# Editing a minibinder against a bacterial MIP18 family-like domain-containing protein

Target, the MIP18 family-like domain-containing protein: MSFFQSRADETPDDTRIENRAANSIRSEDKSDRSEQNGEIVHGDGATAELRSAVVEALRTVYDPEIPIDIYELGLVYGVEIDKSQNAFIKMTLTSPMCPVAGELPAEVELKIRQLDEIRSTQLEVVWDPPWSPTMMSEAAKLTLGF

Starting binder: SLRYLSPRERFRYRQRRYRYMVATNYRYFMRLYREYRRTGSEEAYKKMKLIYRFLKWLLKKKSKYFSDYEYRQVRRMERILQ

The predicted pose of the binder on its target:
Amino acid sequence: MSFFQSRADETPDDTRIENRAANSIRSEDKSDRSEQNGEIVHGDGATAELRSAVVEALRTVYDPEIPIDIYELGLVYGVEIDKSQNAFIKMTLTSPMCPVAGELPAEVELKIRQLDEIRSTQLEVVWDPPWSPTMMSEAAKLTLGF
Amino acid sequence: SLRYLSPRERFRYRQRRYRYMVATNYRYFMRLYREYRRTGSEEAYKKMKLIYRFLKWLLKKKSKYFSDYEYRQVRRMERILQ
């Protein structure tokens, strides 16, 4: 028996959801399923061609430590493109403790801004939900040997 | 770029980063485990297996950044999945 098993199990009861809050909890399922909610590039200005161009641009950006592009890794939670072709990007990082944490987001902004159809780019780095390997594509999983 | 950091600073940054990844994903695994116990969710169980395999891979590939603590957490995950 491991001496640390019982203490490692002591977690907050956040998973024990109140019955009355069940309706609001349905909204929380989406925070862990950004990739499962369909395409990450959407909005009234997101033509099929532009969605493909955005995805290809994201596939040129790599995590500095995991040898996977950020699209396949699942770091980009969403790209909303409005009718005026303004892009609003929501993404995360594998850790908030990077001394150069702005370099990756800046590269993403630049790559998307460089697309001919994109008028402007705004990017928000979010930490909730934290990234997890469940967000990786099948291709990324195969690359890492899963 | 991490190039401007000393070797000691780069090591500590990577150590904090990888340990953060283990800590956050261990907590998520345990949340999924509680869900699985409560509901029998096959989807929760599949996610648990993926998280375990990723953390096992990470501990192997980045072993110099981890302590006994992270290894014990991953071994606990392994026992839960058996």
């Amino acid at each position: 028996m491991s001496f640390f098993q019982s203490r490692a199990d002591e977690t907050p009861d956040d998973t024990r959801i109140e019955n009355r809050a069940a309706n609001s909890i349905r909204s929380e399922d989406k925070s862990d399923r950004s990739e499962q909610n369909g395409e990450i590039v959407h909005g009234d200005g997101a033509t099929a061609e532009l969605r493909s161009a955005v995805v290809e641009a994201l596939r040129t950006v790599y995590d500095p430590e995991i040898p996977i592009d950020i699209y396949e890794l699942g770091l980009v939670y969403g790209v909303e493109i409005d009718k005026s072709q303004n892009a609003f990007i929501k993404m995360t990082l594998t850790s908030p403790m990077c001394p150069v944490a702005g370099e990756l987001p800046a590269e993403v902004e630049l790559k998307i801004r460089q697309l001919d159809e994109i008028r402007s780019t705004q990017l928000e780095v979010v930490w909730d939900p934290p990234w997890s390997p469940t967000m990786m594509s099948e291709a990324a999983k195969l690359t890492l040997g899963f | 770029s991490l190039r401007y950091l000393s070797p000691r600073e780069r090591f500590r940054y990577r150590q904090r980063r990888y340990r953060y990844m283990v800590a956050t994903n261990y907590r998520y695994f345990m949340r999924l485990y509680r869900e699985y116990r409560r509901t029998g969710s096959e989807e929760a169980y599949k996610k648990m297996k993926l998280i375990y395999r990723f953390l096992k891979w990470l501990l192997k590939k980045k072993s110099k950044y981890f302590s006994d603590y992270e290894y014990r957490q991953v071994r606990r995950m392994e026992r839960i999945l058996q």

All structures and outcomes here came from computed predictions, not from measurements.

## Design 1: R72Q

R72Q left predicted binding about level with the starting binder, which remained the baseline. Neither arginine nor glutamine at this helix 3 position held a contact with the target, so the charge appeared dispensable.

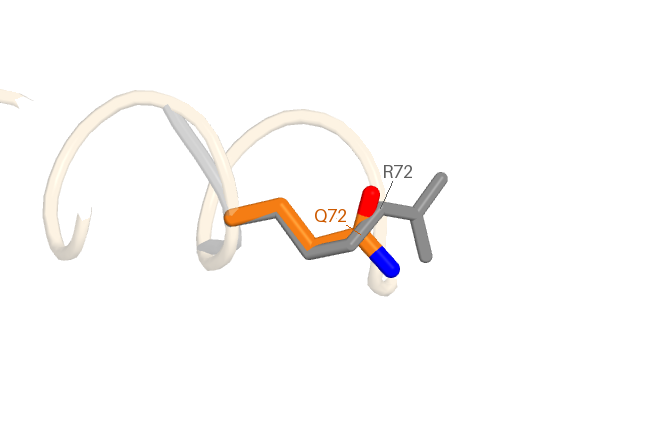
R72Q, with the old binder overlaid on the new pose, the old side chain gray and the new orange; target residues, blue in close-ups, are too distant to appear. Here and below, any dashes link polar atoms that lie close in one sampled model; only those that persist from model to model count as bonds in the text.

## Design 2: N25K+Y26L

N25K+Y26L was predicted to bind worse and was dropped. In helix 1, lysine kept the asparagine's contact with target S132, reached P133 and hydrogen-bonded to the W131 backbone, while binder position 26 stayed unengaged.

Elsewhere, binder R17 moved its salt bridge from target D63 to E65, binder R14 lost its bridge to E65, and binder L5 left target P99. This rearrangement may have outweighed the new contacts, though neither edit was tested alone.

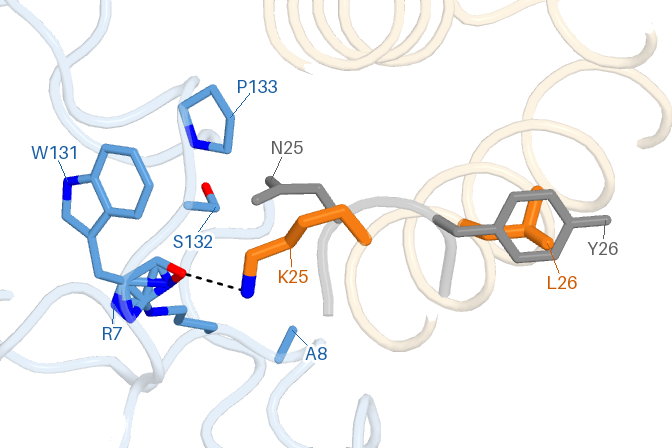
N25K+Y26L with target R7, A8, W131, S132 and P133.

## Design 3: R34N+R38V

R34N+R38V made no appreciable difference to predicted binding, and the baseline stood. Both helix 1 positions lacked a lasting target partner before and after, which probably explained why their charges could be spared.

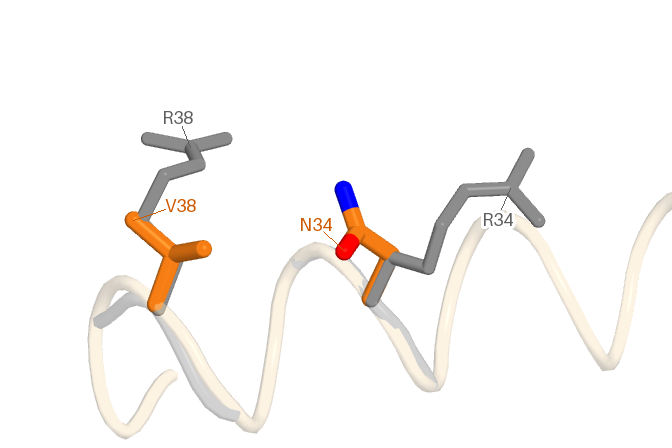
R34N+R38V in overlay, with no target residue near enough to draw.

## Design 4: R16Y

R16Y was expected to leave affinity much the same and was not kept. The helix 1 arginine had rested against target M97. Tyrosine covered both M97 and P96, and binder L2 settled onto target V100. Aromatic rings often pair well with proline, but the broader contact brought no predicted advantage.

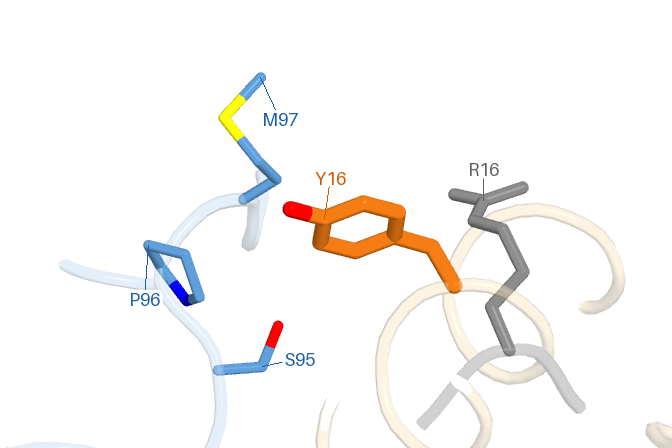
R16Y beside target S95, P96 and M97.

## Design 5: R76H

With R76H, predicted binding stayed about where it was, so the baseline was retained. The helix 3 arginine had only grazed target Q5, and histidine found no stable partner. A salt bridge appeared between binder R31 and target E28, without evident benefit.

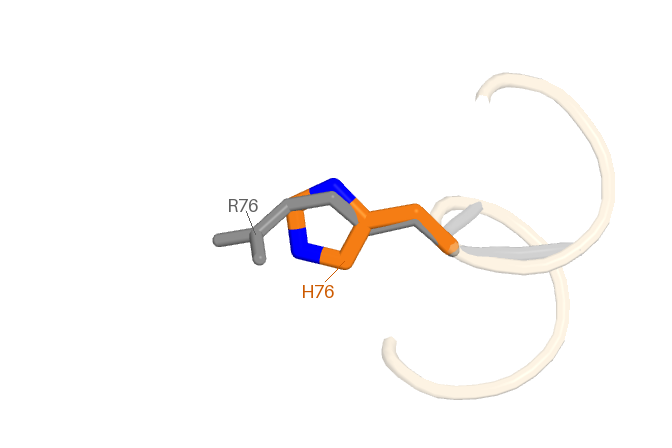
R76H in overlay, with no target residue in range.

## Design 6: Y28E+R53K

Y28E+R53K gave a predicted loss and was discarded. The helix 1 tyrosine had lain against target S132, a contact glutamate did not maintain. In helix 2, arginine had pressed against target F146 and hydrogen-bonded to its backbone, whereas lysine scarcely reached it. Binder Y20 also left target T94, and binder N25 slid from target S132 to P133. Both edited sites lost contact, so either could have contributed.

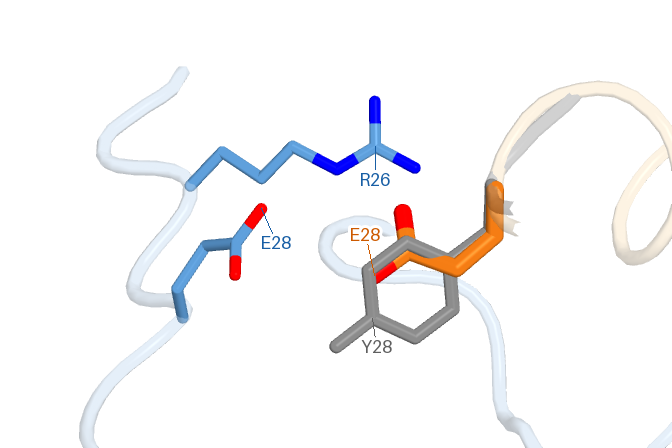
Y28E in overlay, near target R26 and E28.

## Design 7: Y13F+K47G

Y13F+K47G was a poorer predicted binder and was set aside. Binder Y13 in helix 1 had covered target M97, C98 and P99, but phenylalanine only brushed M97 and P99. In helix 2, glycine gave up most of the lysine's contact with target T134, and binder Y20 again lost target T94. The missing hydroxyl, the missing lysine side chain or glycine's tendency to loosen helices might each have mattered.

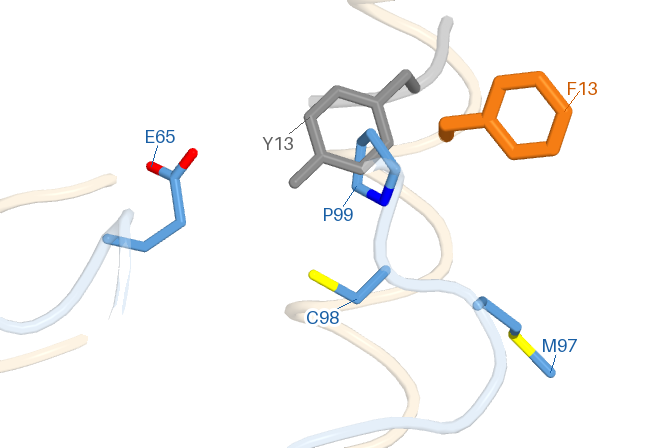
Y13F with target E65, M97, C98 and P99.

## Design 8: M21V+Y26W

M21V+Y26W was predicted to bind about as well as the baseline and did not replace it. In helix 1, methionine had spanned target T94 and W131, while the shorter valine reached only T94. Binder position 26 stayed unengaged even as tryptophan. The methionine's reach to W131 therefore seemed inessential.

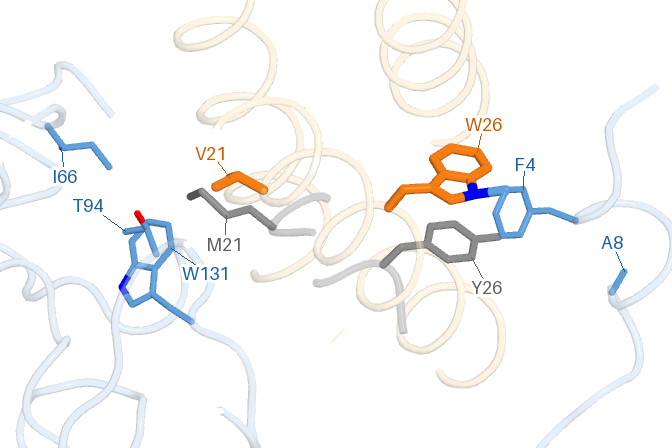
M21V+Y26W with target F4, A8, I66, T94 and W131.

## Design 9: L2M+Y26F

Neither a predicted gain nor a loss followed L2M+Y26F, and the edits were not retained. In the binder's N-terminal loop, methionine skimmed target E65 and V100 just as leucine had. Phenylalanine in helix 1, like the tyrosine before it, had no persistent partner.

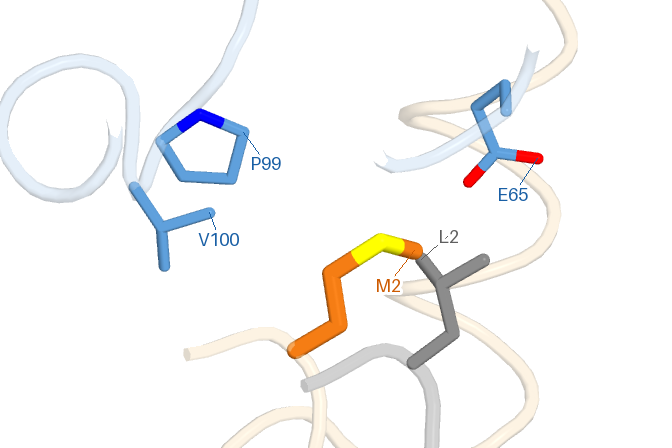
L2M near target E65, P99 and V100.

## Design 10: L2Y+R76K

L2Y+R76K had little effect on expected affinity, leaving the baseline in place. Tyrosine turned the loop leucine's glancing contact with target V100 into a fuller one, while lysine in helix 3 lost the arginine's faint touch on target Q5. As in design 4, added contact with V100 came without a predicted benefit.

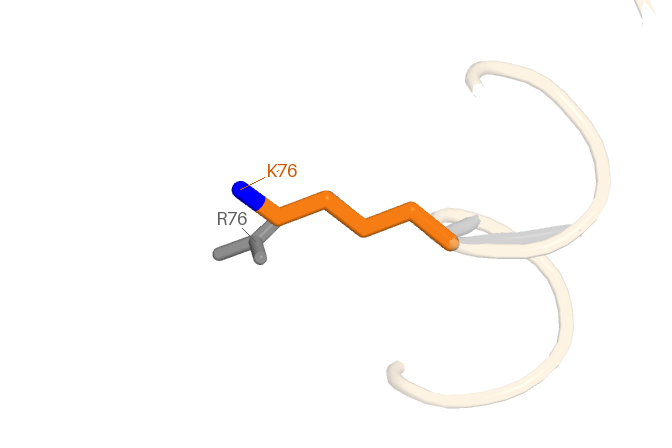
R76K in overlay, with no target residue close enough to show.

## Design 11: R34N+K47T

R34N+K47T was expected to reduce affinity and was rejected. Binder position 34 still made no lasting contact. Threonine at position 47 only just reached target T134, against which lysine had rested. Binder I51 also lost T134, and binder L5 and N25 left target P99 and S132, respectively.

Because R34N had been tolerated in design 3, K47T was the likelier cause. Together with design 7, this suggested that helix 2 needed a long, helix-friendly side chain here, perhaps a charged one.

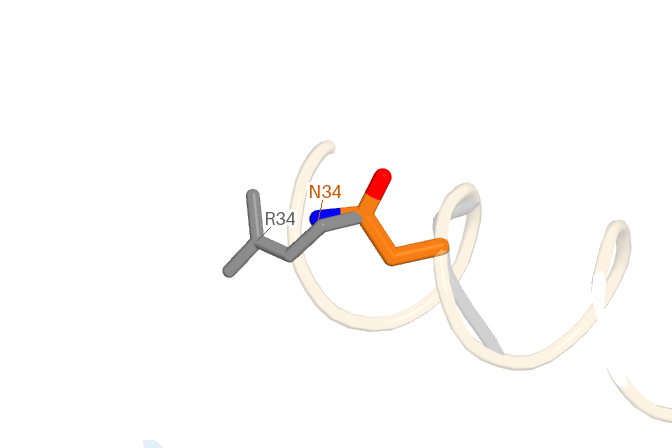
R34N in overlay, with no target residue nearby.

## Design 12: T24Q+R53K

T24Q+R53K was predicted to improve binding and became the baseline. In helix 1, the longer glutamine lay against target P130, which threonine had hardly reached. In helix 2, lysine kept contact with target F146 but lost the arginine's hydrogen bond. Binder L2 gained target V100, binder N25 moved from target S132 to P133, and binder Y20 left target T94.

R53K and the last two changes had also occurred in design 6, making the closer fit at P130 a plausible source of the gain and Y28E a suspect in the earlier loss. No single-edit design confirmed either inference.

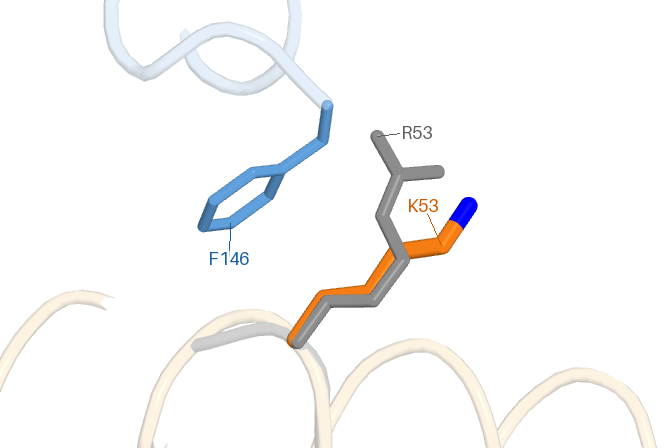
R53K in overlay, beside target F146.

## Design 13: Y18F

Y18F, added to the new baseline, was expected to enhance affinity and was carried forward. Removing the hydroxyl cost this helix 1 residue its hydrogen bond to target E65, but the ring stayed against that glutamate. In the adjusted pose, binder K62 formed a salt bridge with E65 and binder W57 reached target I66. Losing the hydroxyl may have freed the carboxylate for a charged partner and let helix 2 engage this target loop.

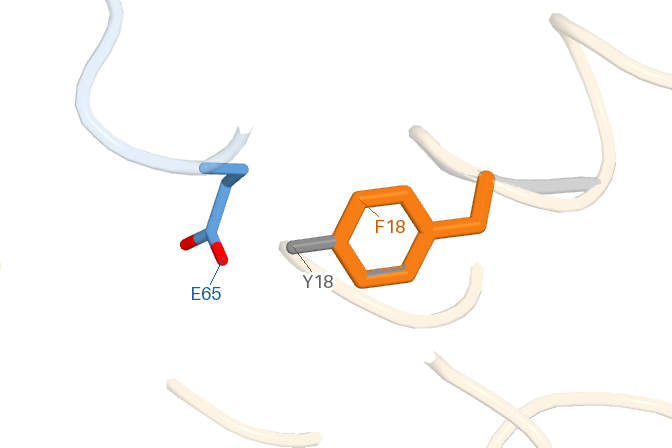
Y18F in overlay, next to target E65.

## Design 14: M21L+L50I

M21L+L50I was a comparable predicted binder and was not adopted. Leucine in helix 1 exchanged the methionine's contact with target T94 for W131. Isoleucine in helix 2 kept target P133, T134 and K141 but lost F146. Binder W57 also left F146, and the backbone of binder S1 lost its hydrogen bond to target E103. The contacts did not explain why these losses were tolerated.

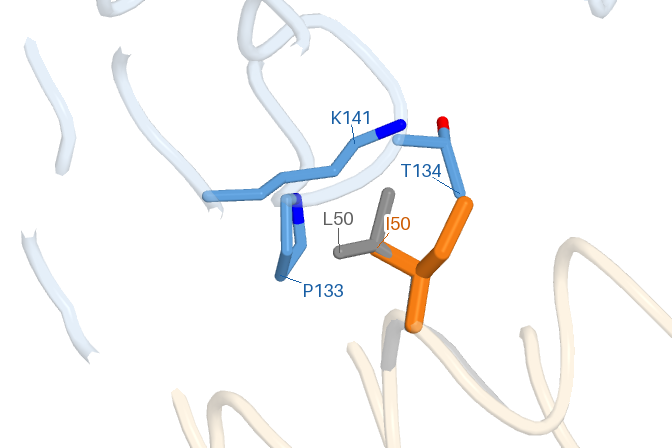
L50I in overlay, with target P133, T134 and K141.

## Design 15: F54Y

F54Y was predicted to impair binding severely and was discarded. The helix 2 phenylalanine had sat among target I66, W131, P133, L144 and F146. Tyrosine kept all but I66, while binder W57 also lost I66 and binder K62 lost its salt bridge to target E65.

The added hydroxyl probably fitted poorly in this hydrophobic pocket, where it would need extra room and have to shed water. Both contacts gained in design 13 disappeared, which may have compounded the cost.

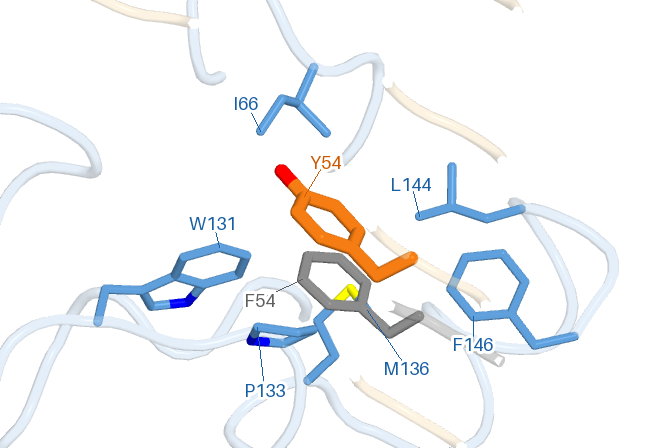
F54Y among target I66, W131, P133, M136, L144 and F146.

## Design 16: L5F+E43R

L5F+E43R left predicted binding essentially unchanged and was not kept. In the binder's N-terminal loop, phenylalanine contacted target P99 where leucine had met V100. In helix 2, arginine replaced an unengaged glutamate and formed a salt bridge with target E35, while binder Y13 lost target C98. The changes may have offset one another, or each mattered little.

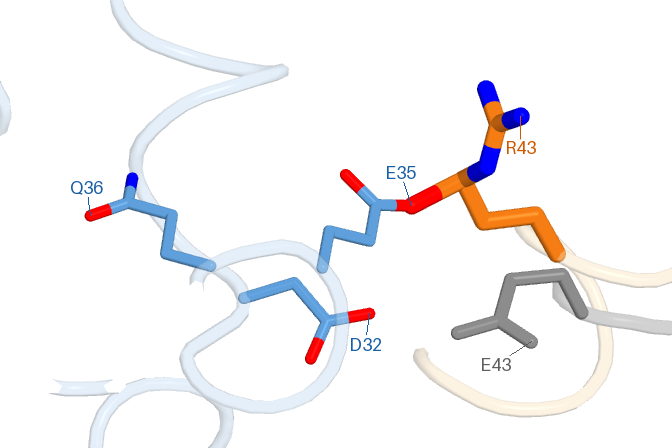
E43R with target D32, E35 and Q36.

## The final design and what the predictions favored

The best design was design 13, carrying Y18F+T24Q+R53K, and it was predicted to bind far better than the starting binder.

Final sequence: SLRYLSPRERFRYRQRRFRYMVAQNYRYFMRLYREYRRTGSEEAYKKMKLIYKFLKWLLKKKSKYFSDYEYRQVRRMERILQ

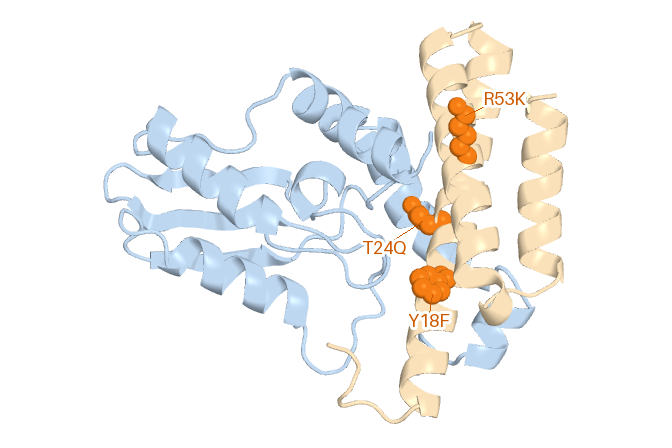
The final complex, with the target pale blue, the binder pale orange and the Y18F+T24Q+R53K side chains as orange spheres.

On binder helix 2, the predictions favored hydrophobic side chains at L50, F54 and W57, facing the target patch formed by I66, W131, P133, L144 and F146. The clearest preference was for phenylalanine over tyrosine at position 54. Lysines flanked this group: binder K47 lay against target T134 and, in the final model, bridged to D29 and D32, while binder K53 met target F146 and binder K62 paired with target E65.

On binder helix 1, the favored arrangement set the positive charges of R14 and R17 against target E65 and D63, with a hydroxyl-free ring at position 18. Binder Y13 and Y20 supplied aromatic cover for the target loop from S95 to P99, while binder Q24 and Y28 reached target P130 and S132. Binder positions 14, 17, 20, 57 and 62 were never edited, so their roles rested on modelled contacts alone.

The predictions argued most strongly against a hydroxyl at binder position 54. With less certainty, because the edits came in pairs, they also disfavored shortening K47 and making Y13F, N25K or Y28E. Conservative hydrophobic swaps at binder positions 21 and 50 were tolerated, and the edits tried in the N-terminal loop and helix 3 offered no predicted gain.